Client: Which surface of the target does this antibody Fv cover?

Consultant: In the model, it covers a patch of helices and loops on a Streptomyces acyl carrier protein. Every structure and outcome here reflects a computed view of the interface rather than an experiment.

Client: The target sequence is: MNAIEERIATVLTEQFKIGREAIAADVTFGSLKFDSLVLIELGLILDKEFDIALEDGELAEAMTIRDAADLVAAKGAVL

The starting antibody is: VH: EVQLQQSGAELVKPGASVKLSCTASGFTITSHPMHWVKQRPEQGLEWIGRINPRKGSTRYDPKFQGKATITADTSSNSAYLQVSSLTSEDTAVYYCARGNVDSYAMEYWGQGTSVTVSS VL: DIQMTQTTSSLSASLGDRVTISCRASQDIFDALNWYQQKPDGTVKLLIYYADNLASGVPSRFSGSGSGTDYSLTISNLEQEDVATYFCQQIFDRTMTFGGGTKLEIK

Modelled complex:
Amino acid sequence: MNAIEERIATVLTEQFKIGREAIAADVTFGSLKFDSLVLIELGLILDKEFDIALEDGELAEAMTIRDAADLVAAKGAVL
Amino acid sequence: EVQLQQSGAELVKPGASVKLSCTASGFTITSHPMHWVKQRPEQGLEWIGRINPRKGSTRYDPKFQGKATITADTSSNSAYLQVSSLTSEDTAVYYCARGNVDSYAMEYWGQGTSVTVSS
Amino acid sequence: DIQMTQTTSSLSASLGDRVTISCRASQDIFDALNWYQQKPDGTVKLLIYYADNLASGVPSRFSGSGSGTDYSLTISNLEQEDVATYFCQQIFDRTMTFGGGTKLEIK
Repeated sequence: MNAIEERIATVLTEQFKIGREAIAADVTFGSLKFDSLVLIELGLILDKEFDIALEDGELAEAMTIRDAADLVAAKGAVL
Repeated sequence: EVQLQQSGAELVKPGASVKLSCTASGFTITSHPMHWVKQRPEQGLEWIGRINPRKGSTRYDPKFQGKATITADTSSNSAYLQVSSLTSEDTAVYYCARGNVDSYAMEYWGQGTSVTVSS
Repeated sequence: DIQMTQTTSSLSASLGDRVTISCRASQDIFDALNWYQQKPDGTVKLLIYYADNLASGVPSRFSGSGSGTDYSLTISNLEQEDVATYFCQQIFDRTMTFGGGTKLEIK
């Protein structure tokens, strides 16, 4: 996993209590039991973590951790 | 051409504060994170923190939390570093650097500002 | 925070040599590692980003390698202008820590 993927993984472990073993770049949010409301909360956290502006609905259950990292990078993430 | 012009050398007394400036030309600072780096005499580089000037949001190394304050003024195209409660440990050269949004590296560096804390 | 260790603080080599400078992270940083060159006059320049990507305008005799916790900068065909101090930096977490630096001299 790259640096953005790993920062997302850290958010998932620290703020959503997901075990680190359950996180990999090809894991989907749906497989982690994230629904649309939890994904909106994740989006707000990622906005602050990366100084970006995600729209509601841009994070989806079918997306993987890599897909989210690619979206975050495309939004001009600041580390 | 991208340039970062830093303010001149400072001689300051213990317990005072100092505010260093970094003025950008060749780009608008709202487009890039701006970093500050400390280098004590005969020592390595220490990352202090960075600001996203578009949002005003900051990140600091925990060692500098409460010691350093990074700000930006978009109207003057400048970033600033304030170092408070100065001690001899703050005697250093301070660099500003522009972050790259694609590589996340500090690609362009200012010339450095020397700060000497002396009683 | 993440500690970055460059165990060799200085080294001396001859013109034309191949030199390798090492950097070790206290934890996996997933290739989030940059290399910088600081000339004796204080001028700082980016060399390598994300472990093995050559920055714009940097000669191809510089290369980066490594993964996990162990990273290296290699200078092939050493030139006089390569006299400098070399720093690694992790950009994995919010502390963005530098290594202690490795000073390269020509003997």

Numbering is sequential along each chain. What comes of changing heavy lysine 55 to arginine and light phenylalanine 30 to tryptophan?

Consultant: This step is predicted to be beneficial and becomes the baseline. The starting antibody has no reliable placement, but now heavy Arg55 forms a salt bridge with target Asp51. Light Trp30 rests against target Thr10, Thr13, Glu14 and Arg20, hydrogen bonding to Glu14. Either change could be responsible.

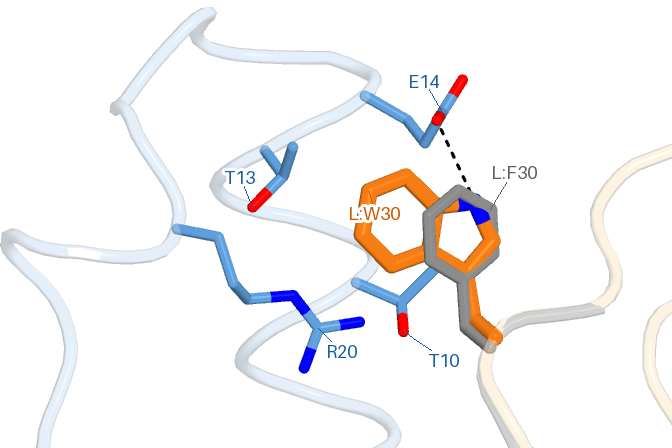
Light phenylalanine 30 (gray, overlaid on the new pose) to tryptophan (orange), with target Thr10, Thr13, Glu14 and Arg20 (blue). Here and below, any dashes link polar atoms that lie close in one sampled model; only those that persist from model to model count as bonds in the text.

Client: What about heavy serine 57 to valine and heavy aspartate 102 to glutamate?

Consultant: They are computed to be strongly unfavorable, so the baseline stays. Valine cannot reproduce Ser57's side-chain hydrogen bond to target Asp51, while Asp102 only grazes target Ala3. The variant's placement is uncertain, leaving its contacts unknown.

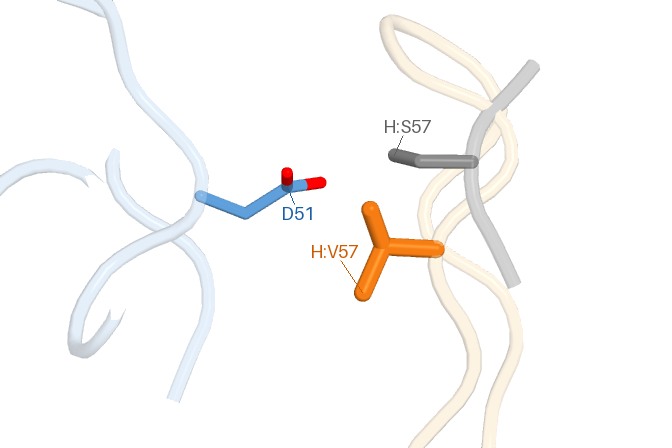
Heavy serine 57 to valine, beside target Asp51.

Client: And heavy valine 101 to tyrosine with heavy serine 103 to valine?

Consultant: That pair is predicted to be highly deleterious. The original residues just brush target Ala3, Ile4 and Ala77. Larger ones may not fit, but no dependable pose remains to show why.

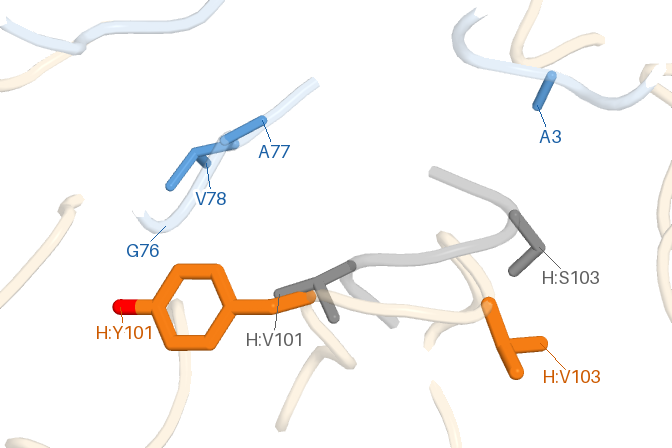
Heavy valine 101 to tyrosine and serine 103 to valine, near target Ala3 and Ala77.

Client: How do heavy serine 57 to arginine and light tyrosine 50 to glycine fare?

Consultant: They are computed to be unfavorable, with docking unresolved. Glycine removes the ring lying against target Ala3 and Glu6, and arginine may be too long to replace serine at target Asp51.

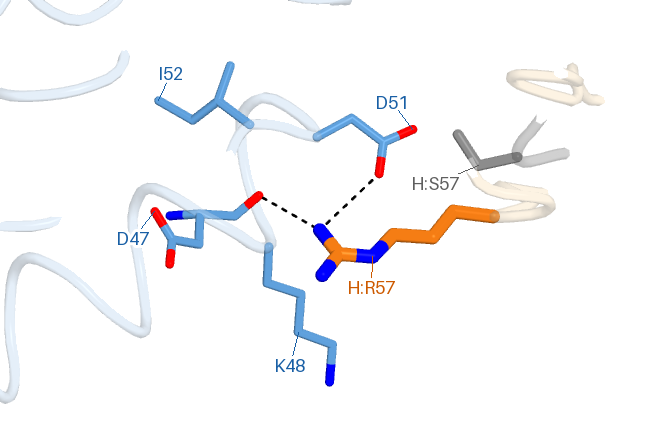
Heavy serine 57 to arginine, near target Lys48 and Asp51.

Client: What of heavy arginine 55 to phenylalanine and light methionine 96 to phenylalanine?

Consultant: The prediction is strongly deleterious, without a clear pose. The charge pairing with target Asp51 disappears, and a rigid ring may suit target Leu79 less well than flexible methionine.

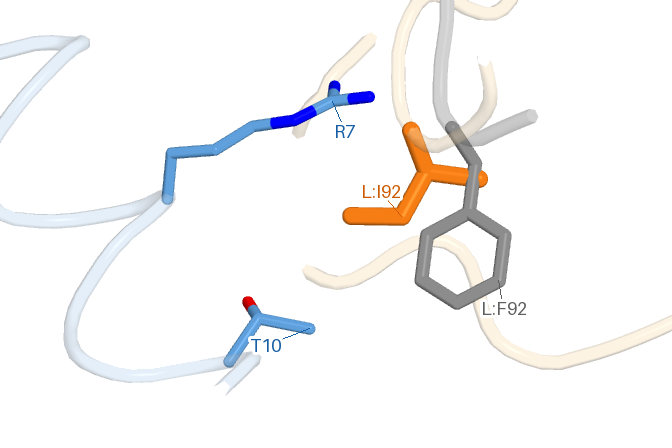
Light phenylalanine 92 to isoleucine, near target Arg7 and Thr10.

Client: That skips a step, which precedes the two phenylalanines: heavy arginine 59 to tyrosine with light phenylalanine 92 to isoleucine. How does it fare?

Consultant: It is computed to be very unfavorable, and placement becomes unreliable. Arg59 hydrogen bonds to the backbone of target Lys48 and Leu79, a bridge tyrosine probably cannot match. Phe92 touches target Thr10 and bonds through its backbone to target Arg7.

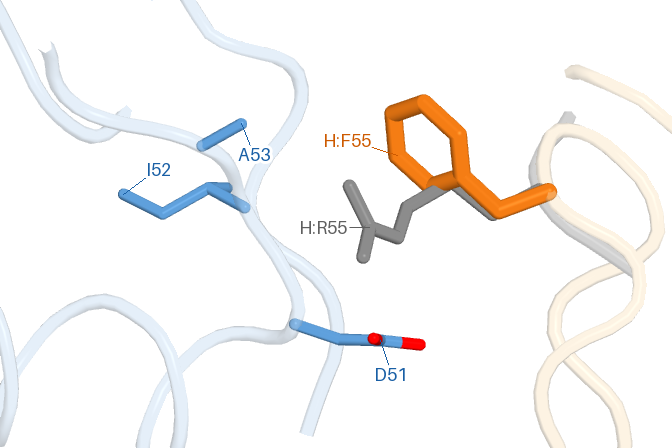
Heavy arginine 55 to phenylalanine, near target Asp51, Ile52 and Ala53.

Client: And heavy arginine 54 to tyrosine with heavy tyrosine 104 to isoleucine?

Consultant: This is predicted to be severely deleterious, leaving no trustworthy arrangement. Arg54 bonds to target Lys75's backbone, while Tyr104 nestles among target Ala3, Ile4, Phe50, Val78 and Leu79. Isoleucine may underfill that hydrophobic patch.

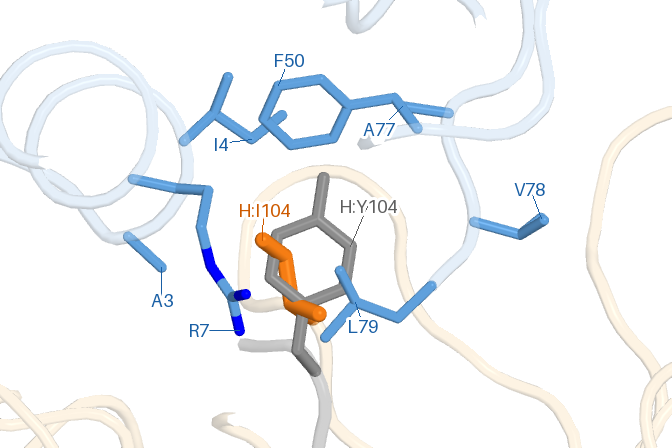
Heavy tyrosine 104 to isoleucine, among target Ile4, Phe50 and Leu79.

Client: What about heavy arginine 54 to valine and light tyrosine 50 to isoleucine?

Consultant: Together they are computed to be highly unfavorable, with no settled pose. Valine's side chain cannot bond to target Lys75, and isoleucine may cover target Ala3 and Glu6 poorly.

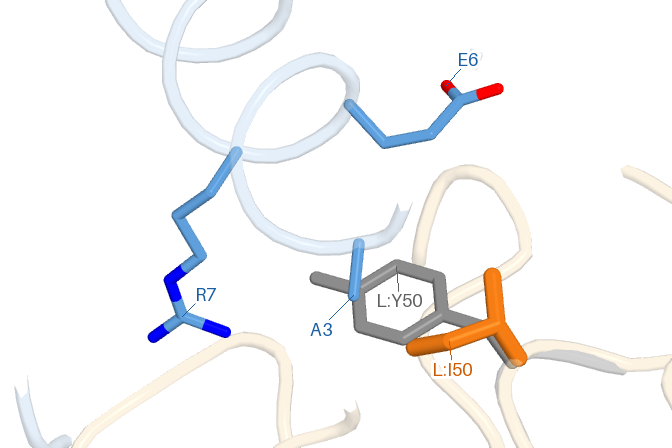
Light tyrosine 50 to isoleucine, overlaid near target Ala3, Glu6 and Arg7.

Client: How about heavy arginine 55 to glycine and heavy arginine 59 to glutamine?

Consultant: A strongly deleterious effect is predicted, and the docking is uncertain. Two positive charges vanish, plausibly undoing the contacts with target Asp51 and the backbone of Lys48 and Leu79.

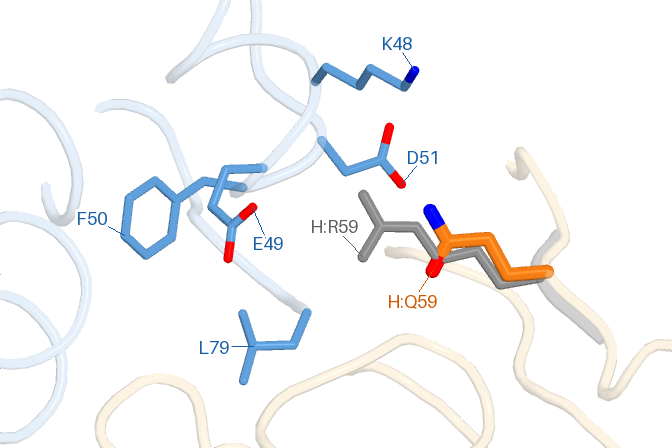
Heavy arginine 59 to glutamine, overlaid near target Lys48, Asp51 and Leu79.

Client: And heavy valine 101 to tryptophan with light tryptophan 30 to threonine?

Consultant: That step is computed to be very unfavorable and yields no reliable complex. Threonine probably cannot span the target surface from Thr10 to Arg20, while heavy position 101 gains bulk where valine hardly makes contact.

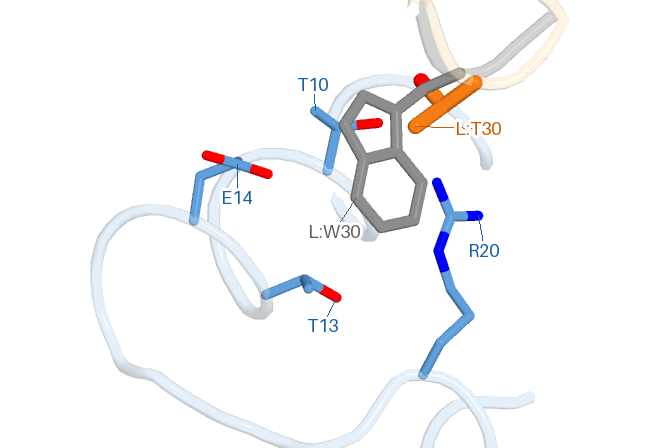
Light tryptophan 30 to threonine, overlaid near target Thr10, Thr13, Glu14 and Arg20.

Client: What follows from heavy asparagine 52 to histidine and heavy valine 101 to methionine?

Consultant: They are predicted to be highly deleterious, with placement in doubt. Asn52 hydrogen bonds to target Asp51 and touches Val78, a fit histidine may disturb. Methionine also lengthens a side chain skimming target Ile4 and Ala77.

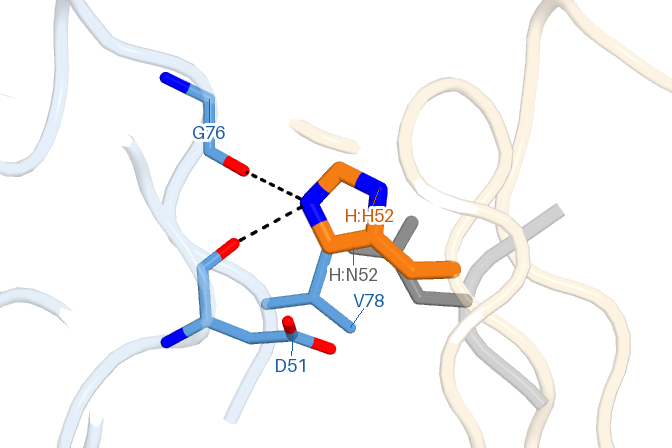
Heavy asparagine 52 to histidine, near target Asp51, Gly76 and Val78.

Client: And heavy proline 33 to glutamate with light isoleucine 91 to leucine?

Consultant: The computed result is strongly unfavorable, again without a dependable pose. Glutamate puts charge where proline meets nonpolar target Val78, which may be costly. Ile91 bonds to target Arg7 through its backbone, so that contact says little about leucine.

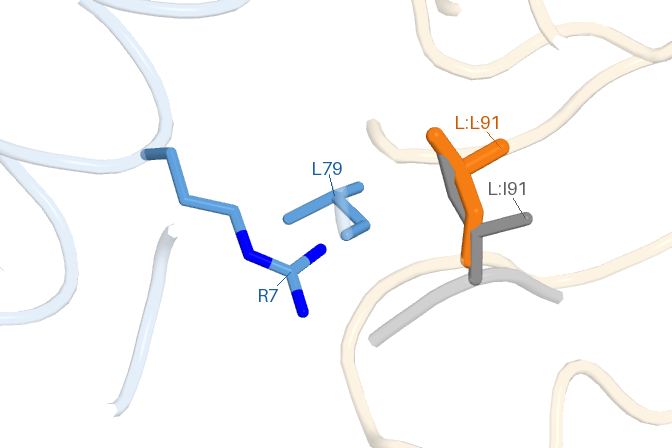
Light isoleucine 91 to leucine, overlaid near target Arg7 and Leu79.

Client: What about heavy arginine 55 to alanine and light tyrosine 50 to proline?

Consultant: This pair is predicted to be severely deleterious, its position unresolved. Alanine cannot form the salt bridge to target Asp51. Proline removes the aromatic surface against target Ala3 and Glu6 and may distort the loop.

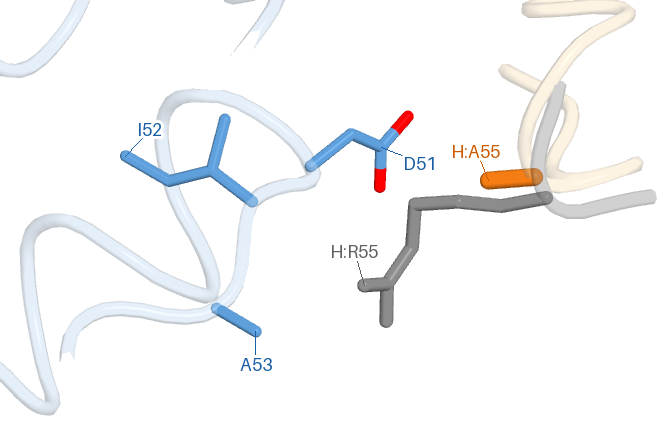
Heavy arginine 55 to alanine, near target Asp51, Ile52 and Ala53.

Client: How do heavy serine 57 to threonine and heavy tyrosine 104 to phenylalanine fare?

Consultant: They are predicted to be strongly beneficial, and both enter the baseline. Thr57 keeps the hydrogen bond to target Asp51, and heavy Arg55 gains one to that residue's backbone. Phe104 occupies tyrosine's patch, touching target Ala77 instead of Val78. Shedding the hydroxyl may suit these nonpolar neighbors, though neither change is isolated.

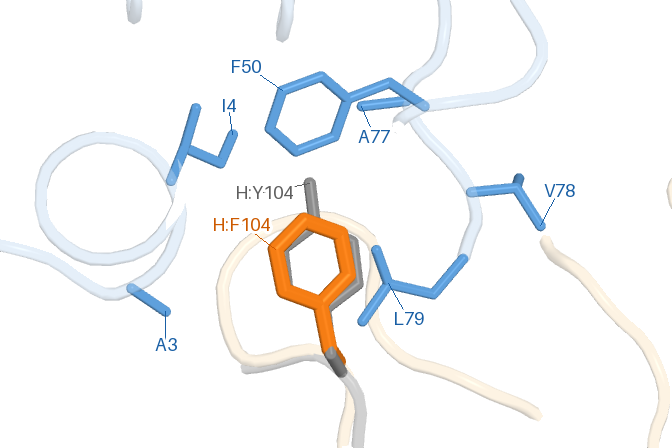
Heavy tyrosine 104 to phenylalanine, among target Ile4, Phe50, Ala77 and Leu79.

Client: And heavy arginine 50 to tryptophan with heavy asparagine 52 to tyrosine?

Consultant: They are computed to be highly unfavorable, leaving no convincing placement. Arg50 forms a salt bridge with target Asp51 and bonds to Leu79's backbone, while heavy Asn52 also bonds to Asp51. Two bulky rings probably disrupt this network.

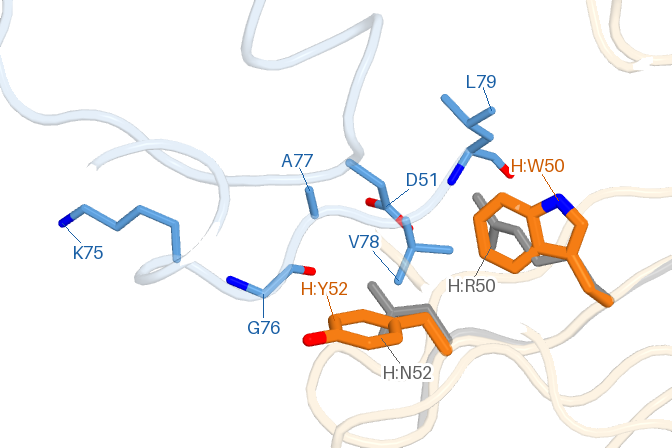
Heavy arginine 50 to tryptophan and asparagine 52 to tyrosine, overlaid near target Asp51, Val78 and Leu79.

Client: What of heavy asparagine 52 to aspartate and heavy aspartate 102 to glutamate?

Consultant: The step is predicted to be deleterious. Asp52 still touches target Val78 but loses the bond to Asp51, perhaps through charge repulsion. Heavy Arg55 abandons Asp51 for the backbone of target Lys75 and Gly76. Heavy Glu102 merely grazes target Ala3 and Ile4.

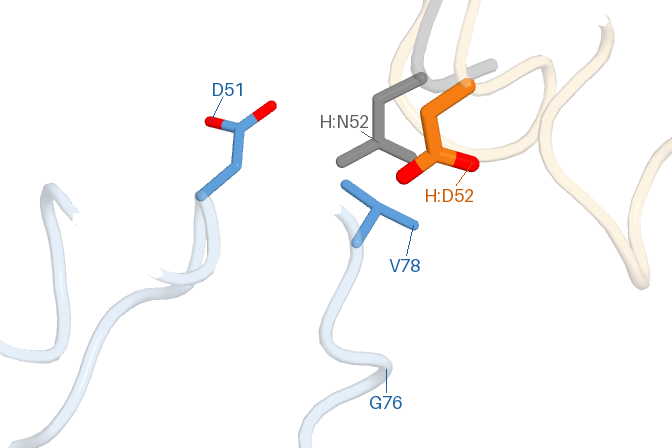
Heavy asparagine 52 to aspartate, near target Asp51, Gly76 and Val78.

Client: How about heavy proline 33 to alanine and light tryptophan 30 to phenylalanine?

Consultant: This is computed to be favorable and becomes the baseline. Ala33 retains contact with target Val78. The restored Phe30 touches only target Thr10 and Glu14, without the hydrogen bond. Meanwhile, heavy Asn52 gains packing against target Asp51, and heavy Phe104 against target Arg7, which may outweigh those losses.

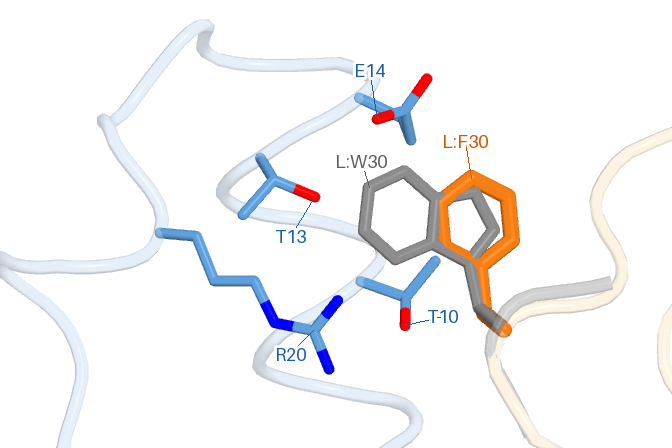
Light tryptophan 30 to phenylalanine, near target Thr10, Thr13, Glu14 and Arg20.

Client: And heavy histidine 32 to tyrosine with heavy phenylalanine 104 to tryptophan?

Consultant: The prediction is strongly deleterious. Tyr32, like histidine, scarcely reaches target Val78. Trp104 keeps its neighbors except target Ala77, and light Tyr50 loses contact with target Glu6. These small shifts do not explain so large a drop.

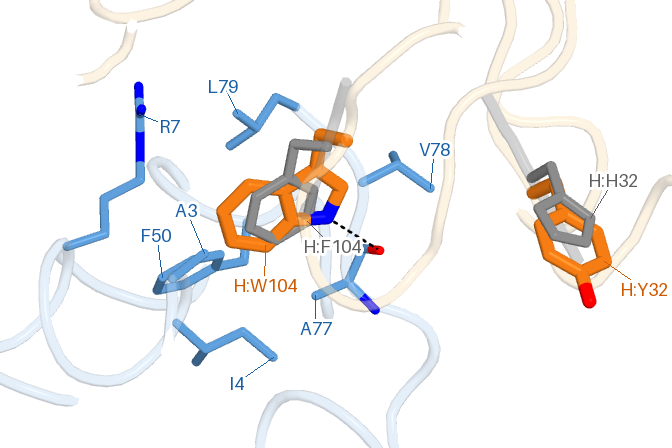
Heavy histidine 32 to tyrosine and phenylalanine 104 to tryptophan, near target Phe50, Ala77 and Val78.

Client: Which design is best overall?

Consultant: The current baseline, predicted to be far better than the start. It carries heavy Ala33, Arg55, Thr57 and Phe104, with the original light chain: VH: EVQLQQSGAELVKPGASVKLSCTASGFTITSHAMHWVKQRPEQGLEWIGRINPRRGTTRYDPKFQGKATITADTSSNSAYLQVSSLTSEDTAVYYCARGNVDSFAMEYWGQGTSVTVSS VL: DIQMTQTTSSLSASLGDRVTISCRASQDIFDALNWYQQKPDGTVKLLIYYADNLASGVPSRFSGSGSGTDYSLTISNLEQEDVATYFCQQIFDRTMTFGGGTKLEIK

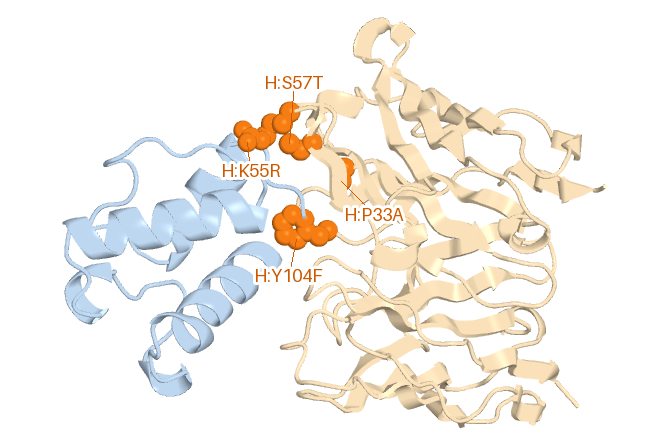
The final complex, with the target pale blue, the antibody pale orange and side chains differing from the start as orange spheres.

Client: What does this target want from a binder?

Consultant: The predictions favor surrounding target Asp51 with positive charges and compact hydrogen bond donors: heavy Arg50, Arg55, Asn52 and Thr57, with Arg59 holding nearby target backbone. They favor phenylalanine at heavy 104 against target Ile4, Phe50 and Leu79, and a small nonpolar residue at heavy 33. Light Phe30 and Tyr50 lay aromatic rings along the target's first helix, while the backbone of light 91 and 92 holds target Arg7.

They argue against negative charge at heavy 33 or 52, extra bulk at heavy 101, isoleucine or tryptophan at heavy 104, and removing the interface arginines or light chain rings. Since all changes come in pairs, each of these preferences is an inference.